Antibody Fv variants against a GIY-YIG domain-containing protein

The target is a GIY-YIG domain-containing protein from Alphaproteobacteria, or possibly one domain of it: MRTFEPTVYVLASHYRGRLYTGVTSDLMARIYQHRDETMQGYTSRRDIKRLVWFETHDDIEVAIAREKTIKRWPRQWKFNVIEEANPDWLDLAEPLGFPPLK

The starting Fv, with heavy (H:) and light (L:) residues numbered sequentially along each chain, is: VH: EVQLVQSGAEVKKPGASVKVSCKASGYTFTFYYMHWVRQAPGQGLEWIGGIYPLLGTPFYRRKFQGRVTMTADTSTSTVYMELSSLRSEDTAVYYCARSGQLTFTFFYWGQGTLVTVSS VL: DVQVTQSPSSLSASVGDRVTITCRSSESLYGKYGERFLSWYLHKPGKAPQLLIYEASLRASGVPDRFSGSGSGTDFTLTISSLQPEDFATYYCQQALGRVVTFGQGTKVEIK

Backbone model:
């Protein structure tokens, strides 16, 4: 049975750099896809791979609405949310079991 | 089928310490915060603090700062809360509870652990 | 810390009654990003608390539609439209503004 954990997430190129906001029901698989660069459009996002923040939900429709809301936030609001839980902008993929980027 | 299973009841004397465990299953342990909430006899619910298992970062209510330590073991999907310098007022049922990362809303709770502090 | 106060502290009611419990916060529970940091729980002796309402008005999965939450800012209400035998319990509101959690003192709903 596939994992079903609706998640809104943010990738960054570096500390306070370019941001990408996404939503998924399987964060581990989605991180792998972003790192593996097998998805359409990966060239425009290949430098935006560090997982700096995520937010899990019980309902996928809520997560989708939340992701749309967050995409429209000013950059400073995204920085604030990231830094409350991850002030050093660590790549959260590493403690999840992914190798370091590079 | 999220489950939070806590360690068994404890009886302690004033001045001792107690360590309660909460083992999580049915979900990705590092995706959610784990909190501790207690209820003393005849009292309401009281939040103690929580931990972010992914980074091992605890956060405590100011009242408990200095007496409480929370840790997470990702290899066993288990959170621990240790409360030191116990007083009779610390007699309570202690619950672990899981929340998401934006709002501290407790969708899942452990069964509770009775800690009795008596001389 | 933000304080929340429930009213009433207790009430007696019969099956079928409409029950209203209020929760007043010392500060607005509106987050900067559109969040509403208010939840409601049901608690019975010997059992873990059960989430009923989150984000002030959203019903948790599996919670009957007779439970509803409303309000904004500092004033919030839990309504049980037609009280059932299993609804006799203590109800708590909970706030989480600034990632600090405070519960109301509880409202005990007893059978008349």
């Amino acid at each position: 049975m596939r994992t079903f954990e609706p998640t809104v997430y943010v990738l960054a190129s570096h500390y306070r750099g370019r941001l990408y906001t996404g939503v998924t029901s399987d964060l581990m698989a989605r991180i792998y896809q972003h790192r593996d660069e097998t998805m359409q459009g990966y060239t425009s996002r290949r430098d935006i791979k560090r997982l700096v923040w995520f937010e899990t939900h019980d309902d996928i429709e809520v997560a989708i609405a939340r992701e749309k809301t967050i995409k429209r936030w000013p950059r400073q609001w995204k920085f604030n949310v990231i830094e409350e839980a991850n002030p050093d902008w660590l790549d959260l993929a590493e403690p999840l079991g992914f190798p370091p980027l590079k | 089928e999220v489950q939070l299973v806590q360690s068994g009841a404890e009886v302690k004397k004033p001045g001792a310490s107690v360590k309660v465990s909460c083992k999580a299953s049915g979900y990705t342990f590092t995706f959610y915060y784990m909190h501790w909430v207690r209820q003393a006899p005849g009292q309401g619910l009281e939040w103690i603090g929580g931990i972010y298992p992914l980074l091992g970062t605890p956060f405590y209510r100011r009242k408990f700062q200095g007496r409480v330590t929370m840790t997470a073991d990702t290899s066993t999907s288990t959170v621990y809360m240790e409360l030191s310098s116990l007083r009779s007022e610390d007699t309570a049922v202690y619950y672990c509870a899981r929340s998401g990362q934006l709002t501290f809303t407790f969708f899942y709770w452990g069964q509770g652990t009775l800690v009795t502090v008596s001389s | 810390d933000v304080q929340v106060t429930q009213s009433p502290s207790s009430l007696s009611a019969s099956v079928g009654d409409r029950v209203t419990i209020t929760c007043r916060s010392s500060e607005s529970l509106y987050g900067k990003y559109g969040e509403r940091f208010l939840s409601w729980y049901l608690h019975k002796p010997g059992k873990a608390p059960q989430l009923l309402i989150y984000e002030a008005s959203l019903r948790a999965s599996g919670v009957p539609d007779r439970f509803s939450g409303s309000g904004s800012g500092t004033d919030f209400t839990l309504t049980i439209s037609s009280l059932q035998p299993e609804d006799f319990a203590t109800y708590y509101c909970q706030q989480a503004l600034g990632r600090v959690v405070t519960f109301g003192q509880g409202t005990k709903v007893e059978i008349k």

All structures and outcomes here come from comparing computed predictions, not from measurement.

The first mutant pairs H:T30->A with H:F31->Y, which leaves the Fv a weaker predicted binder. In CDR-H1, H:T30 only grazes the target, whereas H:F31 sits against target E5, L27, M28, F54, T56 and L96. The mutant cannot be placed reliably. An added hydroxyl may suit this largely nonpolar patch poorly, but the two mutations are not separated. The starting design remains the current lead.

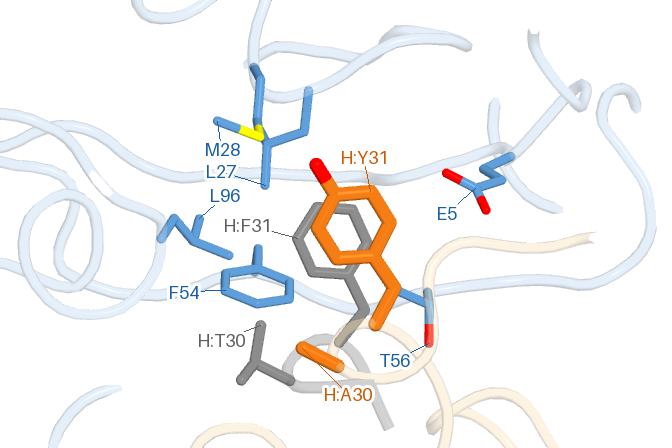
H:T30->A and H:F31->Y are shown with old side chains in gray, new ones in orange, and target E5, L27, M28, F54, T56 and L96 in blue. The close-ups each come from a single predicted structure, whose polar contacts are dashed; only those that persist from model to model count as bonds in the text.

If the current lead acquires H:Y27->R, the complex is expected to be much less stable. H:Y27 makes only glancing contact with target E5, too little to explain the loss, and the mutant has no dependable pose. The ring may help hold CDR-H1 in shape.

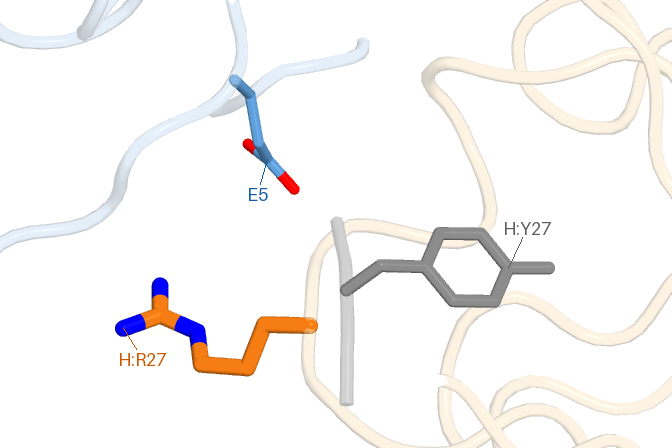
H:Y27->R is laid onto the earlier pose beside target E5.

Applying H:F31->R and H:Y52->F together yields a looser predicted binder. H:Y52, in CDR-H2, only brushes target F54, so putting a charge in place of the well-packed H:F31 is the more plausible cause. This is an inference, as the mutations come together and the mutant's placement is uncertain.

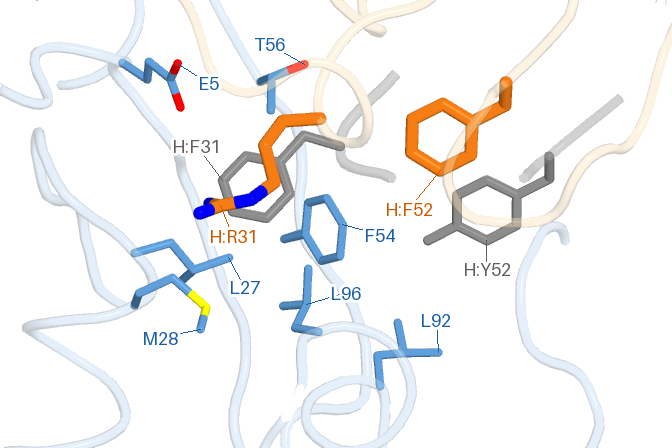
H:F31->R and H:Y52->F appear with target residues including L27, M28, F54 and L96.

The mutant with H:Y52->R and H:G100->V is predicted to bind much more tightly than the current lead. H:R52 trades a marginal contact with target F54 for a hydrogen bond to the backbone of target A85. In CDR-H3, H:V100 rests on target T56, which glycine hardly reached. H:Y32 gains a hydrogen bond to target E5, while H:F31 loses target T56 and H:Q101 stops packing against target F54. Better reach at either mutated position could explain the gain, and both mutations are carried forward.

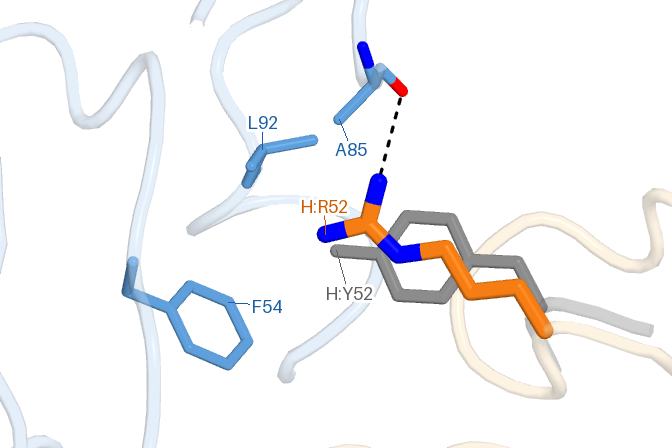
H:Y52->R is shown near target F54, A85 and L92.

H:L54->F leaves the Fv a much weaker binder in the prediction. At this CDR-H2 position, both side chains lie against target F54, L92, P95 and L96. However, H:R52 and H:Y32 lose their hydrogen bonds and H:L55 leaves target L92, although H:F31 recovers target T56. The larger ring seems to displace its neighbors.

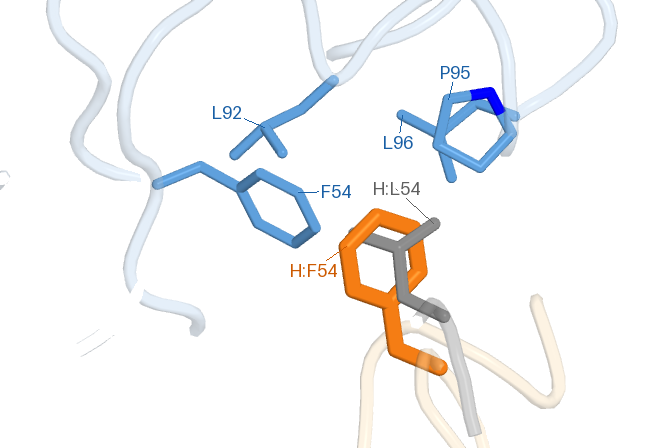
H:L54->F is drawn with target F54, L92, P95 and L96.

With the reversion H:R52->Y, the modelled complex is less stable. Tyrosine only skims target F54, A85 and L92, and the hydrogen bond to target A85 disappears, as does the one from H:Y32 to target E5. Because H:V100 stays in place, this comparison shows that arginine makes a contribution of its own.

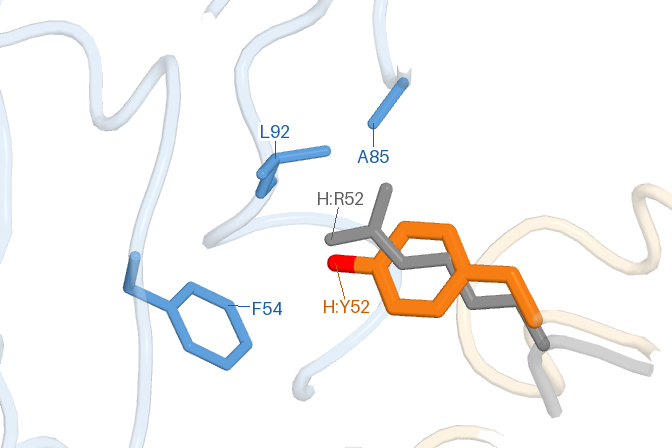
H:R52->Y appears beside target F54, A85 and L92.

H:R52->H, applied to the current lead, yields a far looser predicted binder. Histidine finds no lasting contact, and the same two hydrogen bonds are lost, though the H:F31 backbone bonds to target T56 again. A short, rigid ring may be unable to reach the target helix that carries A85.

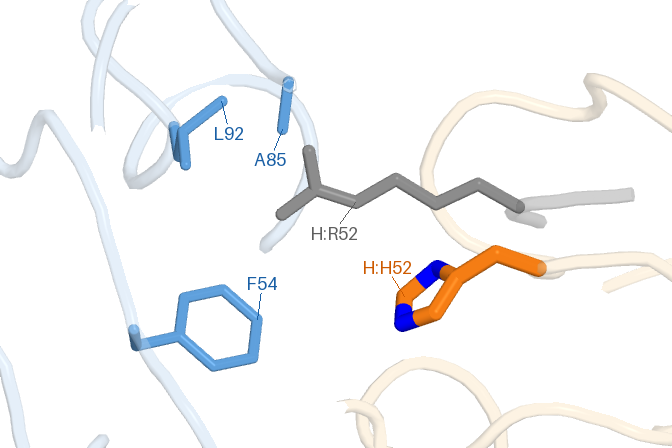
H:R52->H is shown with target F54, A85 and L92.

The L:G31->E mutant is predicted to bind more tightly and becomes the current lead. Neither residue at this CDR-L1 position holds a steady contact with the target. Elsewhere, H:F31 regains packing against target T56, H:L102 shifts its packing from target E55 and R66 to V81, and H:Y32 loses its bond to target E5. These contacts do not clearly explain the gain.

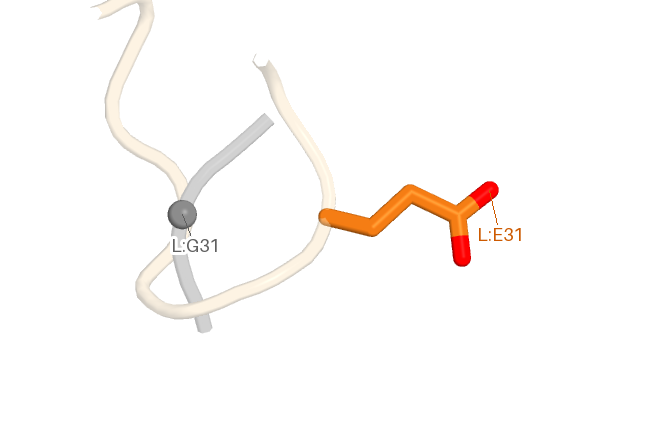
L:G31->E is shown with the old binder laid onto the new pose and no target residue near enough to draw.

H:L102->N leaves the Fv about as good a binder in the prediction. This CDR-H3 leucine touches target V81 and bonds through its backbone to target E55. Asparagine gives up the packing but also hydrogen bonds to target E55, which may make the exchange an even one. The current lead keeps leucine.

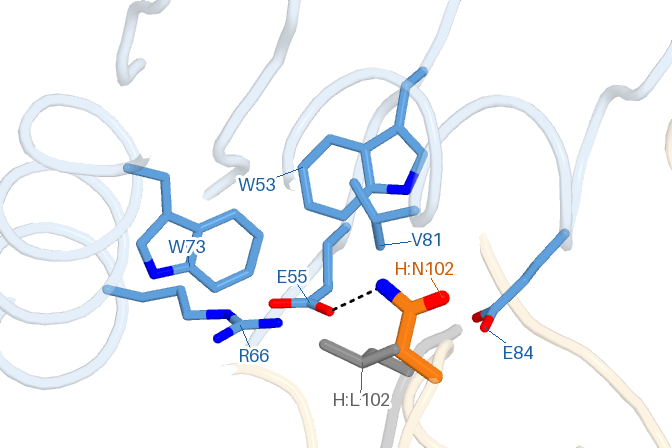
H:L102->N is drawn among target residues including W53, E55, R66 and V81.

Should the Fv acquire L:Y33->I, the complex is expected to be less stable. L:Y33, in CDR-L1, lies against target W73, W77, N80, V81 and E84 and hydrogen bonds to the last of these. Isoleucine keeps none of this, and renewed packing of H:L102 against target E55 and R66 does not compensate. The site appears to favor a broad ring with a polar tip.

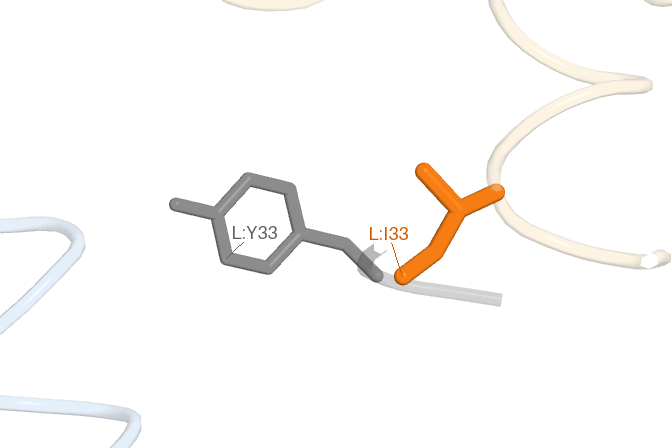
L:Y33->I is shown with the old binder laid onto the new pose and no target residue within drawing range.

Introducing H:F31->T yields a much looser predicted binder. Phenylalanine spans target E5, L27, F54, T56 and L96, whereas the threonine mutant has no reliable pose. This mutation isolates the position, and it suggests that a small polar side chain cannot cover the patch as the ring does.

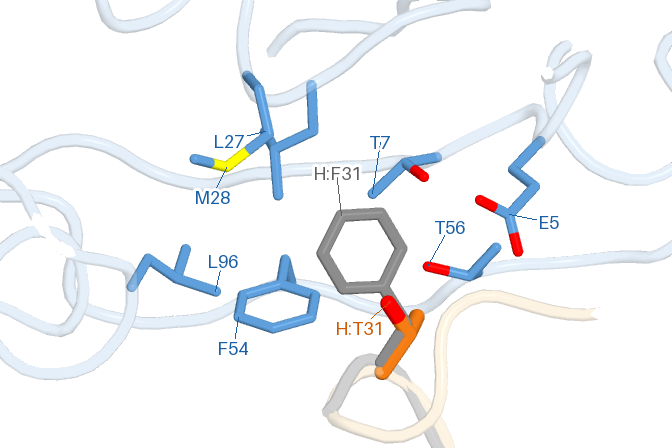
H:F31->T is laid onto the earlier pose near target residues including E5, L27, F54, T56 and L96.

The mutant combining H:R52->Y and H:L54->R is predicted to bind far more loosely than the current lead. H:Y52 meets target F54 but loses the bond to target A85. H:R54 forms a salt bridge with target E5 and a hydrogen bond to target T56, yet of leucine's four nonpolar partners it keeps only target L96. H:F31 and H:L55 also lose packing, while H:L102 reaches target W53 and the L:G98 backbone bonds to target E84. The new contacts apparently cannot repay the lost hydrophobic ones, though H:R52->Y is already unfavorable alone.

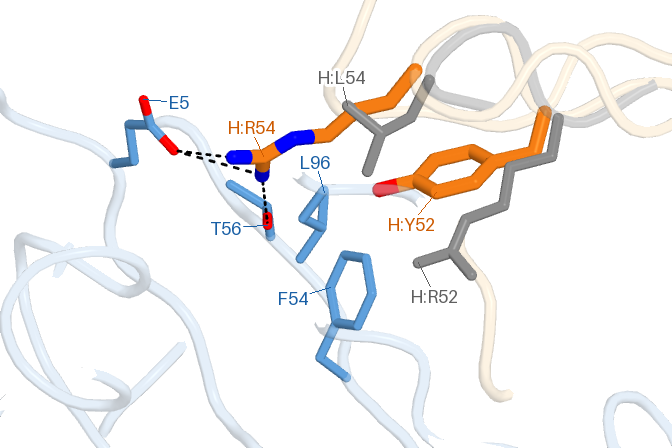
H:R52->Y and H:L54->R appear with target E5, F54, T56 and L96, the old binder laid onto the new pose.

H:L54->F, now tested with L:E31 present, again leaves the Fv a much weaker predicted binder. The ring keeps leucine's partners, but H:R52, H:L55 and H:L102 lose target A85, L92 and V81, respectively. Added contacts with target E5 and T56 do not make up for this. The repeat supports the idea that there is little spare room here.

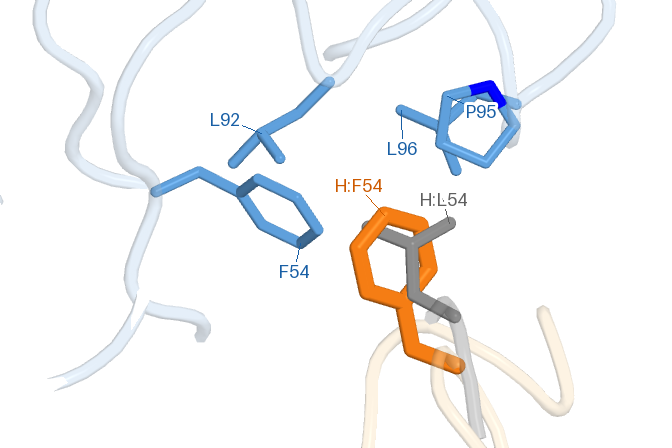
H:L54->F is shown against target F54, L92, P95 and L96.

With both H:F31->P and H:L102->D, the computed complex is much less stable and has no trustworthy pose. Proline removes the aromatic ring and constrains the CDR-H1 backbone, while aspartate puts a negative charge where leucine bordered target E55 and V81. Either could hurt, and their shares are unknown.

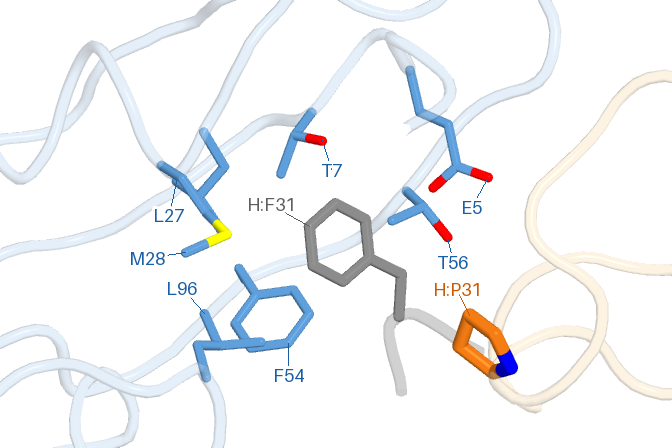
H:F31->P is drawn with target residues including L27, M28, F54 and L96.

H:R52->M yields a binder predicted to be about equivalent to the current lead. Methionine only brushes target A85 and L92, so arginine's hydrogen bond appears dispensable. Taken with tyrosine and histidine, this suggests that a long, flexible side chain matters more here than the bond itself. Arginine is retained.

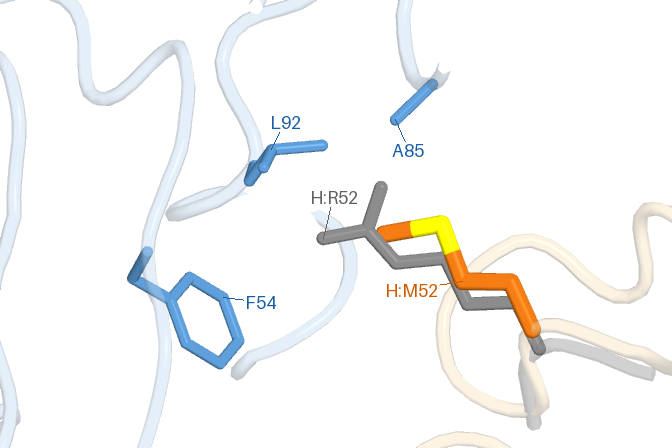
H:R52->M appears near target F54, A85 and L92.

The L:E35->I mutant is predicted to bind more tightly and is carried forward. This CDR-L1 position gives up a salt bridge with target R66 for light contact with target R66 and W73. Meanwhile, H:L102 moves from target V81 onto R66, and the L:Y33 backbone gains a hydrogen bond to target W73. A better fit of these neighbors may outweigh the salt bridge, whose charges are costly to strip of water.

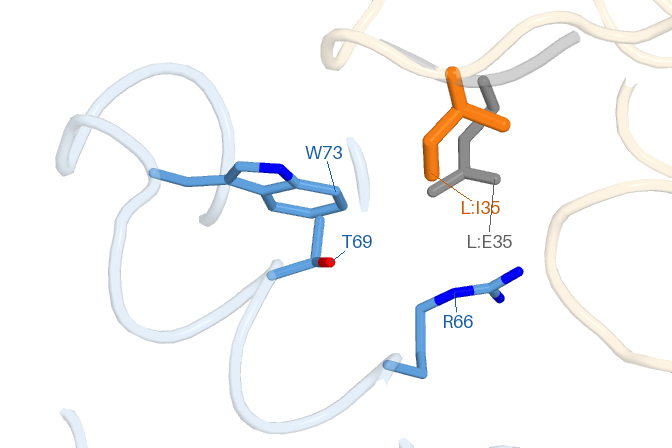
L:E35->I is shown with target R66, T69 and W73.

H:L55->V leaves predicted binding about unchanged. Leucine in CDR-H2 rests against target L92 and P95, which the shorter valine scarcely reaches, and H:F31 also loses target M28. These contacts seem to add little, and the current lead keeps leucine.

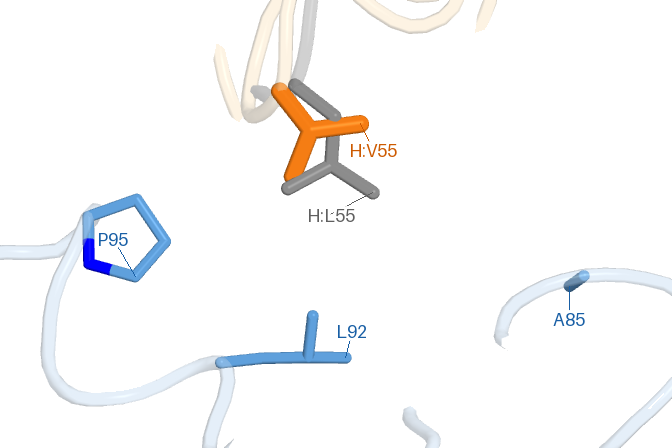
H:L55->V is drawn beside target A85, L92 and P95.

The best design overall carries H:Y52->R, H:G100->V, L:G31->E and L:E35->I, has a confidently modelled interface, and is predicted to bind much better than the start: VH: EVQLVQSGAEVKKPGASVKVSCKASGYTFTFYYMHWVRQAPGQGLEWIGGIRPLLGTPFYRRKFQGRVTMTADTSTSTVYMELSSLRSEDTAVYYCARSVQLTFTFFYWGQGTLVTVSS VL: DVQVTQSPSSLSASVGDRVTITCRSSESLYEKYGIRFLSWYLHKPGKAPQLLIYEASLRASGVPDRFSGSGSGTDFTLTISSLQPEDFATYYCQQALGRVVTFGQGTKVEIK

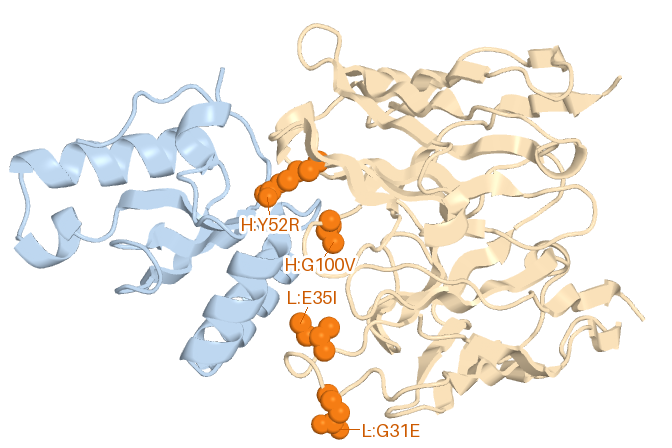
The whole final complex is shown with the target in pale blue, the binder in pale orange, and side chains that differ from the start as orange spheres.

Against this target, the predictions favor well-fitted nonpolar side chains on the surface around target F54 and L96, namely phenylalanine at H:31 and leucine at H:54. They also favor tyrosine at L:33 against target W73, W77 and E84, and a long, flexible residue such as arginine or methionine at H:52. Isoleucine is preferred to glutamate at L:35, and glutamate to glycine at L:31, while valine at H:100 is supported only as part of a pair. The final model also has polar links from H:T28, H:R98, L:K32 and L:E55 to target E5, D58, E84 and R66, respectively, although no mutant tests them. H:102 tolerates asparagine and H:55 tolerates valine. The predictions argue against replacing H:F31 or L:Y33, putting arginine at H:27, placing tyrosine or histidine at H:52, and enlarging H:54, probably even when doing so adds a salt bridge.